# Mutational analysis of a nanobody designed against an HPr domain

Target, an HPr domain-containing protein from Eubacteriales: MYSTTIYIPDLATAKRFVEVAEKYPDITMSIKSDNLEIDPHSIMGVLSLDLNKRLTLETSDMVTDEFKKDLTPFMADPEA

Starting nanobody (VHH): EVQLVESGGGLVQAGGSLRLSCVASGIISDDNLLAWYRQPPGNERDWVATIYSGRTYYADSVKGRFTVSRDNAKNTLYLQMNSLEPEDTATYYCWDFDRRIWGQGTLVTVSS

Modelled complex:
Amino acid sequence: MYSTTIYIPDLATAKRFVEVAEKYPDITMSIKSDNLEIDPHSIMGVLSLDLNKRLTLETSDMVTDEFKKDLTPFMADPEA
Amino acid sequence: EVQLVESGGGLVQAGGSLRLSCVASGIISDDNLLAWYRQPPGNERDWVATIYSGRTYYADSVKGRFTVSRDNAKNTLYLQMNSLEPEDTATYYCWDFDRRIWGQGTLVTVSS
Repeated sequence: MYSTTIYIPDLATAKRFVEVAEKYPDITMSIKSDNLEIDPHSIMGVLSLDLNKRLTLETSDMVTDEFKKDLTPFMADPEA
Repeated sequence: EVQLVESGGGLVQAGGSLRLSCVASGIISDDNLLAWYRQPPGNERDWVATIYSGRTYYADSVKGRFTVSRDNAKNTLYLQMNSLEPEDTATYYCWDFDRRIWGQGTLVTVSS
């Protein structure tokens, strides 16, 4: 299981994230925020997220370094 | 200001087909995130299908029966609806996520 914090602050970022998720259709993953859990392979799930909150991305299996690198643009900006 | 205008709705018997159109008064492109929603009588508006950059997404209730597509040269979004069922009866709306605008809706009635 892999877990990290991500941030999707607007529609443009949501589009980019869905594109990344579709590169890995075989990875079982979920995004969690408070009491909401969605499948990031579903663009409508991603669009239902509260864009002002920190999000937790979880996978059921180990992930590659390539996958982790692709997530870099979505990791929390420490400037808050 | 861009406007969306739906058409193609009507009365059809179960098992039939309809093709809905949504014409935009402005330019649409592959980067636009466009969707069809529907509002059954007395119910909330439900998501039906989304198209984005060659990617299409469907609600489980319509998978295999409905096809979303677009013709950017005509600024038009389409919904091909096959194997229609009475529960598909609704007012169908197009939605532009980028511009946050709705069309006026087109009524589809499926009789048994």

Residues are numbered sequentially along each chain, not by an antibody scheme. The target site is mostly helical. It combines hydrophobic L11, V18, I43, M44 and L47 with charged K15, R16, E19 and E22, plus the loop residue S42. The starting binder meets it through CDR1 (D31, L33), CDR2 (T50, Y52, R55, Y57), CDR3 (F97, D98) and framework W47.

Nothing is measured in the laboratory: structures are computed, and each effect is judged by how a prediction model rates the interface. Every step mutates the best design so far, called the baseline, and only a variant that ranks higher replaces it.

## Step 1: T50Q/Y52D

Binder T50 rests against target M44, while Y52 contacts target K15, E19 and I43 and hydrogen-bonds to R16 and E19. The double mutant ranks far lower and cannot be placed reliably on the target. Aspartate removes a ring and may repel target E19, and glutamine may crowd M44, but their effects cannot be separated.

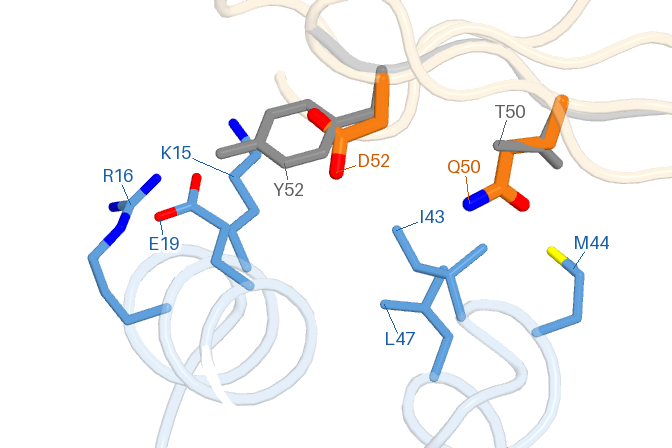
T50Q/Y52D overlaid on the baseline pose, with old side chains in gray, new ones in orange and target residues, including K15, E19 and M44, in blue. Throughout, dashed lines are the polar contacts of just the one model drawn; some don't hold up in repeat predictions, and the text doesn't count them.

## Step 2: L33E

Binder L33 lies against target K15, I43 and L47. With glutamate here, the design ranks far lower. No dependable pose emerges, plausibly because burying a charge beside target I43 and L47 costs more than pairing with K15 could return.

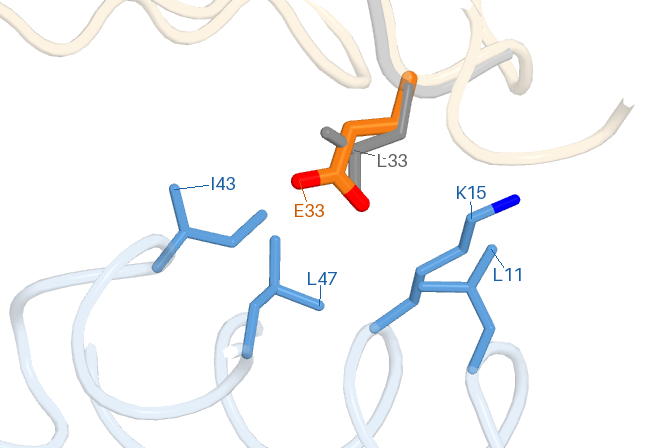
L33E overlaid on the baseline pose near target K15, I43 and L47.

## Step 3: Y52F/R100K

Binder Y52 hydrogen-bonds to target R16 and E19, whereas R100 in CDR3 has no consistent partner. The pair ranks higher and becomes the baseline. F52 retains only the packing against target K15, and K100 stays uninvolved. The hydroxyl's bonds may not repay the cost of shedding water, although a contribution from R100K cannot be excluded.

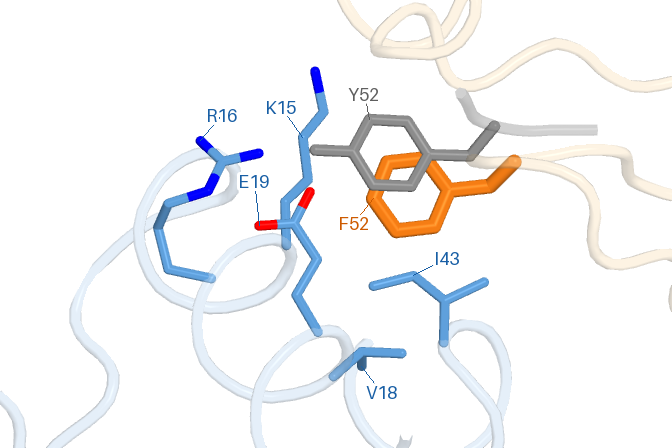
Y52F beside target K15, R16 and E19.

## Step 4: L33Y/F52Q

In this baseline, binder L33 touches target I43 and binder F52 touches target K15. Replacing both drops the design far down the ranking, with no credible pose. Tyrosine may be too bulky at position 33, and glutamine gives up the aromatic face at 52.

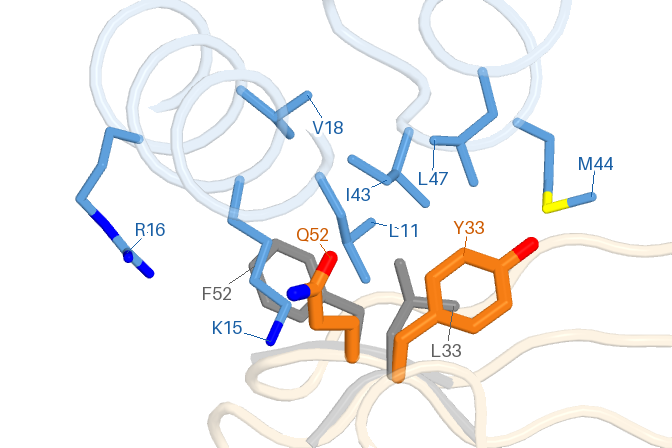
L33Y/F52Q overlaid on the baseline pose near target K15, I43 and L47.

## Step 5: L33W/F52Q

Tryptophan now replaces the leucine beside target I43, again with glutamine replacing the ring on target K15. This variant also ranks far lower, and its placement is uncertain. Since both steps include F52Q, neither shows whether a large ring at 33 is harmful by itself.

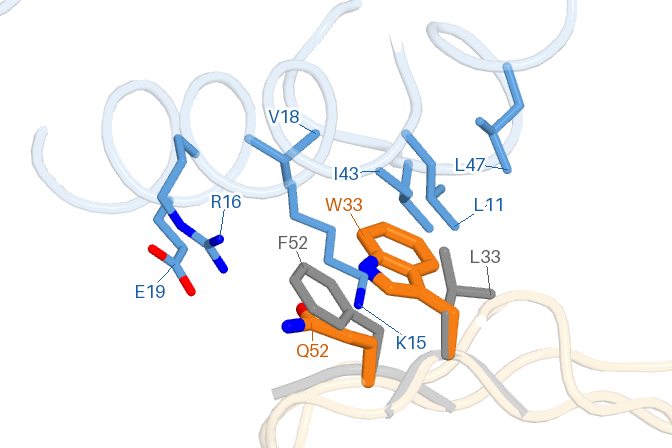
L33W/F52Q overlaid on the baseline pose near target K15, V18 and I43.

## Step 6: T50H

The binder's small T50 sits against target M44. Histidine ranks far lower and leaves the complex poorly defined. Binder W47 and Y57 also border this methionine, so there is probably little room for a larger, polar ring.

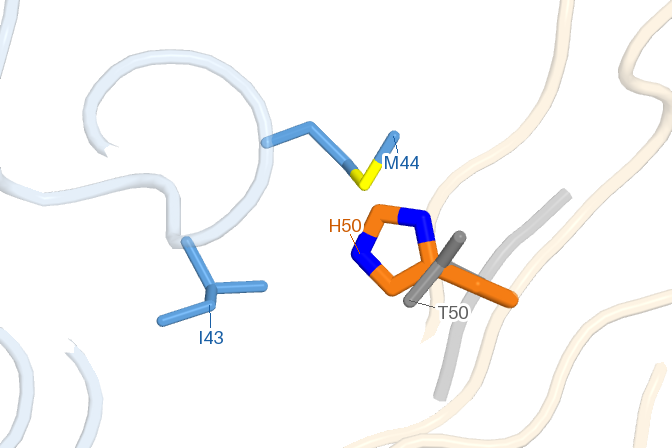
T50H beside target I43 and M44.

## Step 7: N32T/G54T

Neither N32 in CDR1 nor G54 in CDR2 touches the target consistently. The two threonines rank higher, and both are carried forward. Neither forms a lasting contact, so contacts do not explain the gain. One or both of these branched residues might steady the loops that present the neighboring side chains.

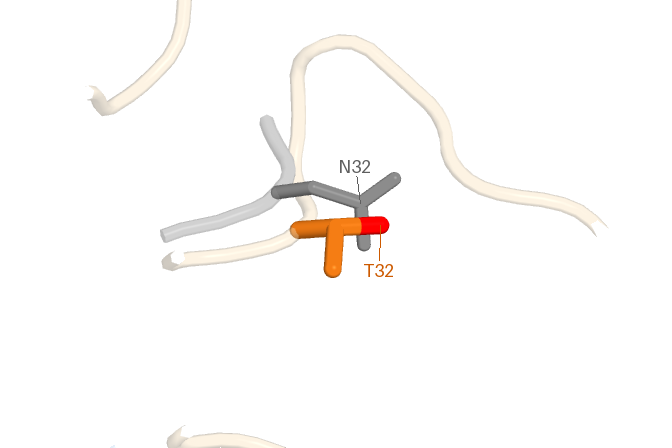
N32T, with no target residue near enough to draw.

## Step 8: Y57V

Binder Y57 now spans target S42, I43 and M44. Shortening it to valine gives a far lower rank. The model finds no convincing pose, which suggests that a hydrophobic side chain is insufficient here without the ring's reach.

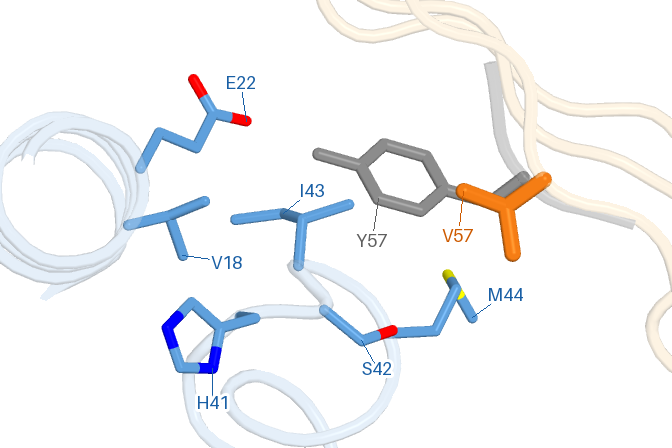
Y57V near target E22, S42, I43 and M44.

## Step 9: T32D/L34Q

Binder T32 and L34, both in CDR1, lack persistent target contacts. The ranking is essentially unchanged, so the baseline stays. D32 only grazes target K15 and Q34 finds no partner. The added negative charge is apparently too peripheral to matter much.

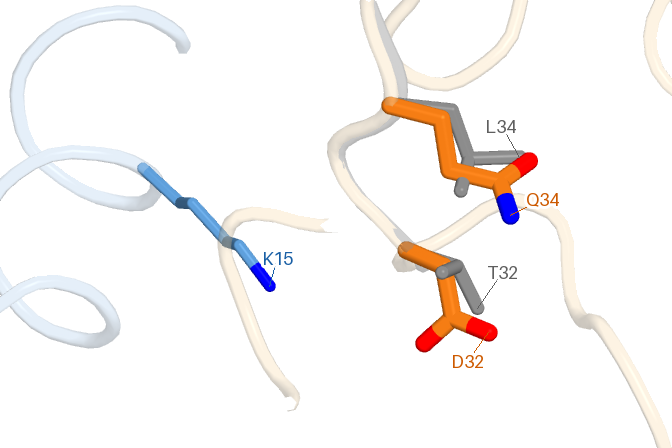
T32D/L34Q with target K15.

## Step 10: F52Y/T54D

Binder F52 leans on target K15, while T54 makes no regular contact. Restoring the hydroxyl and adding an aspartate ranks lower. Y52 keeps the K15 contact and regains hydrogen bonds to target R16 and E19, while D54 remains unengaged. This agrees with step 3 in suggesting that these bonds bring no net benefit, though T54D may share responsibility.

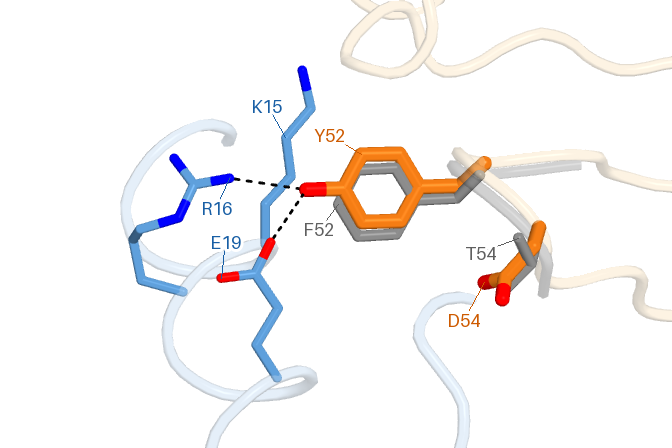
F52Y/T54D near target K15, R16 and E19.

## Step 11: L33M

Binder L33, which touches target I43, becomes the similarly hydrophobic methionine. The variant ranks far lower.

M33 reaches target K15, I43 and L47, and contacts shift elsewhere. Binder W47 gains target I43, R55 gains target E19, and Y57 trades its packing on target S42 for a hydrogen bond to E22. Binder T50 loses target M44, and D31 no longer lies close to the like-charged target E19. These mixed changes do not clearly explain so large a drop. The longer, more flexible chain may alter how the whole binder seats.

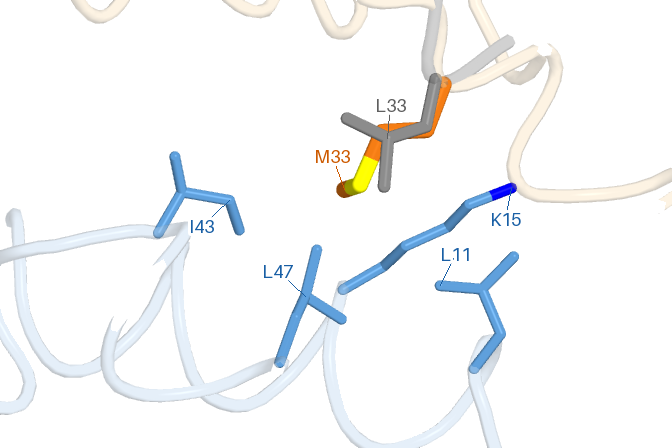
L33M among target L11, K15, I43 and L47.

## Step 12: R55I

Binder R55 both packs against target E22 and forms a salt bridge with it. Isoleucine ranks about level with the baseline and is not adopted. I55 preserves the packing without the charge, suggesting that this salt bridge is dispensable.

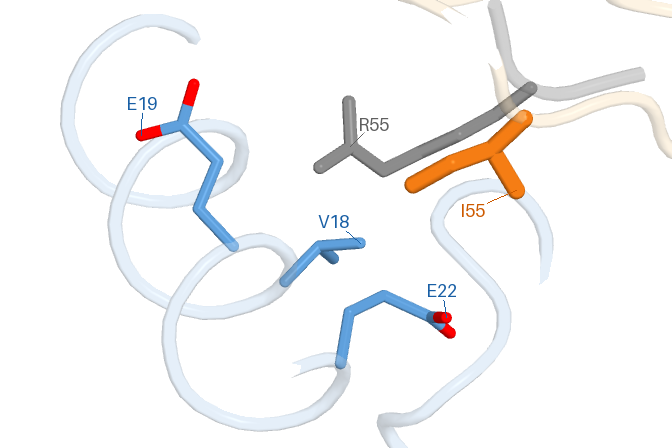
R55I near target V18, E19 and E22.

## Step 13: R55K/Y57F

Two conservative mutations alter binder R55, paired with target E22, and Y57, lying across target S42, I43 and M44. Together they rank lower. K55 still touches E22 but forms no salt bridge, and F57 keeps S42 and I43 but loses M44. Because step 12 tolerates loss of the bridge, the missing tyrosine hydroxyl is the likelier cause, although it is not tested alone.

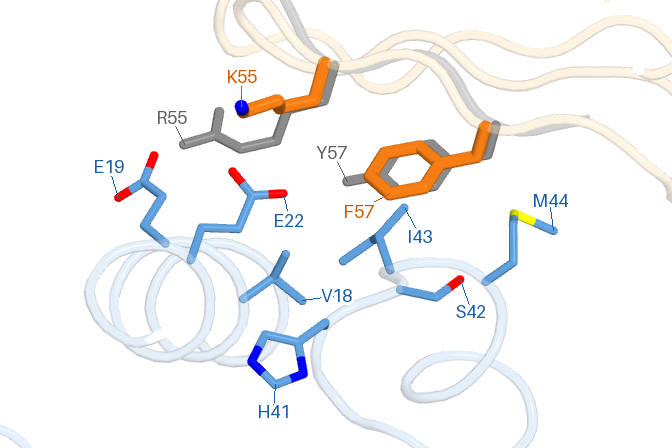
R55K/Y57F near target E22, S42, I43 and M44.

## Step 14: Y57P/D98A

Binder Y57 covers target S42 through M44, and D98 in CDR3 forms a salt bridge with target K15. The mutant falls far below the baseline and has no reliable pose. Proline removes the aromatic ring and may distort the backbone, while alanine removes the charge. Either could account for the fall.

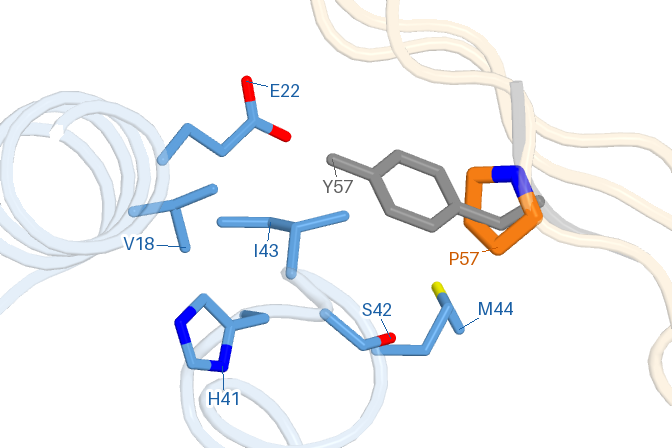
Y57P overlaid on the baseline pose near target S42, I43 and M44.

## Step 15: F52W

Binder F52 contacts only target K15. Tryptophan ranks higher and joins the baseline. W52 extends over target K15, V18, E19 and I43. In addition, binder L33 picks up target L47, and binder D98 picks up target L11. The larger ring probably helps by covering hydrophobic V18 and I43 together with the aliphatic stems of the charged residues.

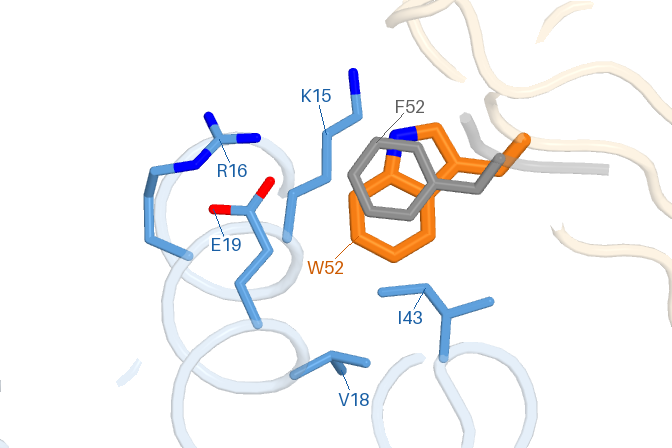
F52W beside target K15, V18, E19 and I43.

## Step 16: T50F/D98Y

Binder T50 touches target M44, while D98 contacts target L11 and pairs with K15. With aromatic residues at both positions, the design ranks far lower and its pose is unresolved. Crowding at 50 would fit step 6, and the loss of the acid may add to it.

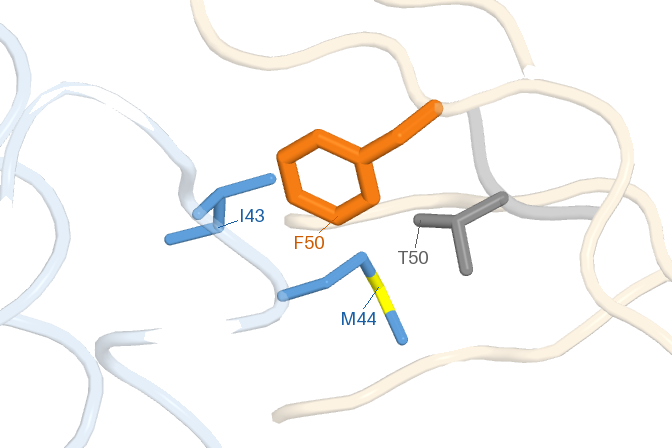
T50F beside target I43 and M44.

## Step 17: D98W

Here binder D98, the neighbor of target L11 and K15, changes alone. The result is a far lower rank, without a trustworthy pose. A hydrophobic ring near L11 seemingly cannot replace the salt bridge to K15, though added bulk could matter as much as lost charge.

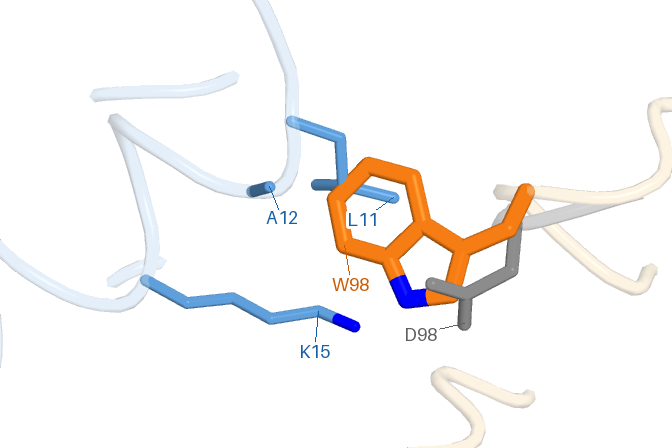
D98W overlaid on the baseline pose near target L11, A12 and K15.

## Step 18: L34Q/W52Y

Binder L34 has no stable target contact, whereas W52 covers target K15, V18, E19 and I43. This combination ranks lower. Y52 again hydrogen-bonds to target R16 and E19 but packs only against K15, and binder L33 loses target L47. Q34 remains out of contact and is part of the neutral pair in step 9, so reduced packing at 52 is the more probable cause.

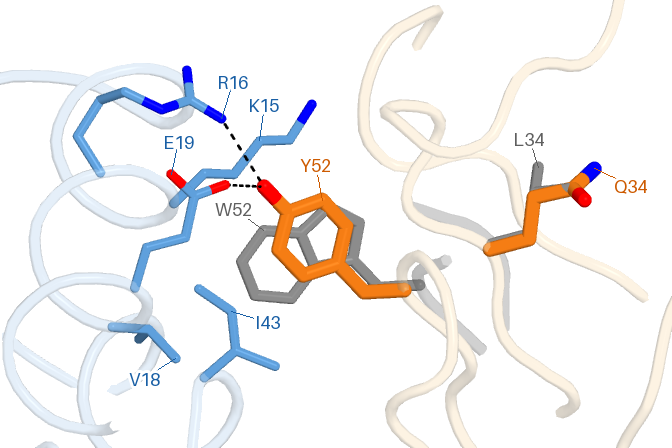
L34Q/W52Y near target K15, R16, V18, E19 and I43.

## Step 19: W52F/D98Y

These mutations shrink binder W52, which reaches from target K15 to I43, and replace D98, which pairs with target K15. The variant ranks far lower, and the model cannot settle on a placement. Both probably contribute, since W52F reverses step 15 and D98Y resembles the aromatic replacement in step 17.

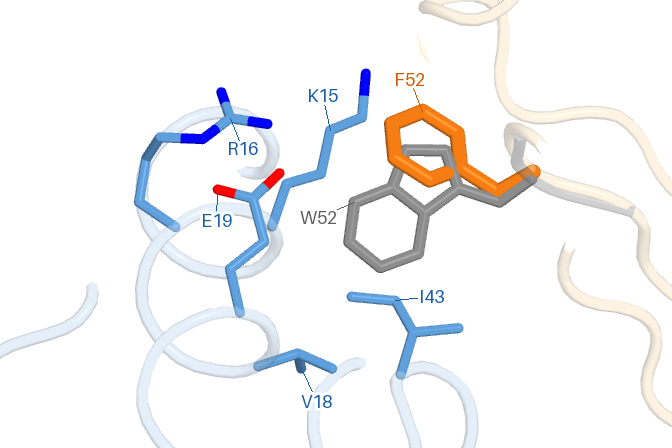
W52F overlaid on the baseline pose near target K15, V18, E19 and I43.

## Final design: N32T/Y52W/G54T/R100K

The best design comes from step 15 and retains R100K from step 3 and N32T/G54T from step 7. It ranks far higher than the start, and its interface is predicted with moderate confidence.

Final sequence: EVQLVESGGGLVQAGGSLRLSCVASGIISDDTLLAWYRQPPGNERDWVATIWSTRTYYADSVKGRFTVSRDNAKNTLYLQMNSLEPEDTATYYCWDFDRKIWGQGTLVTVSS

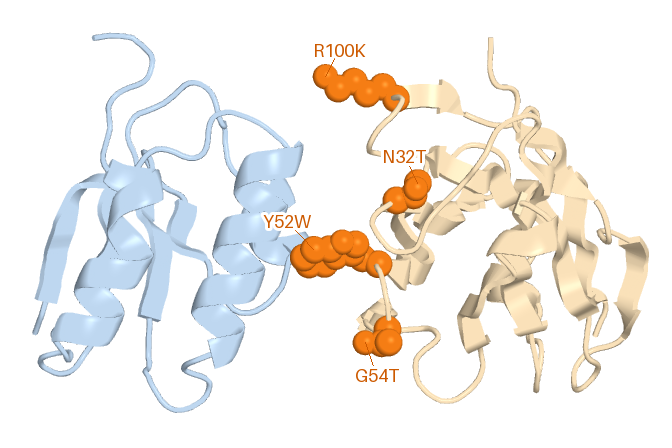
The whole final complex, with the target in pale blue, the binder in pale orange and the N32T/Y52W/G54T/R100K side chains as orange spheres.

## What the target wants from a binder

The predictions favor closely fitted packing over the target's hydrophobic patch. At binder position 52, tryptophan does best, reaching target V18 and I43, and designs with tyrosine rank lower despite its hydrogen bonds. Position 57 favors tyrosine across target S42, I43 and M44. Position 33 favors leucine against target I43 and L47, and position 50 favors the small threonine against target M44. Binder W47 and F97 complete this packing but are untested.

Around the patch, the favored design meets target K15 with the acidic binder residues D98 and D31. The latter also pairs with target R16 and is likewise untested. Charge appears less important at binder position 55, where isoleucine ranks about as well as arginine. Threonines at 32 and 54 help as a pair without consistently touching the target.

The predictions argue against larger side chains at 50, glutamate or even methionine at 33, loss of the aromatic ring at 57, and an aromatic replacement for D98. Aspartate and glutamine at 52 also look unfavorable, although each is tested only alongside another mutation.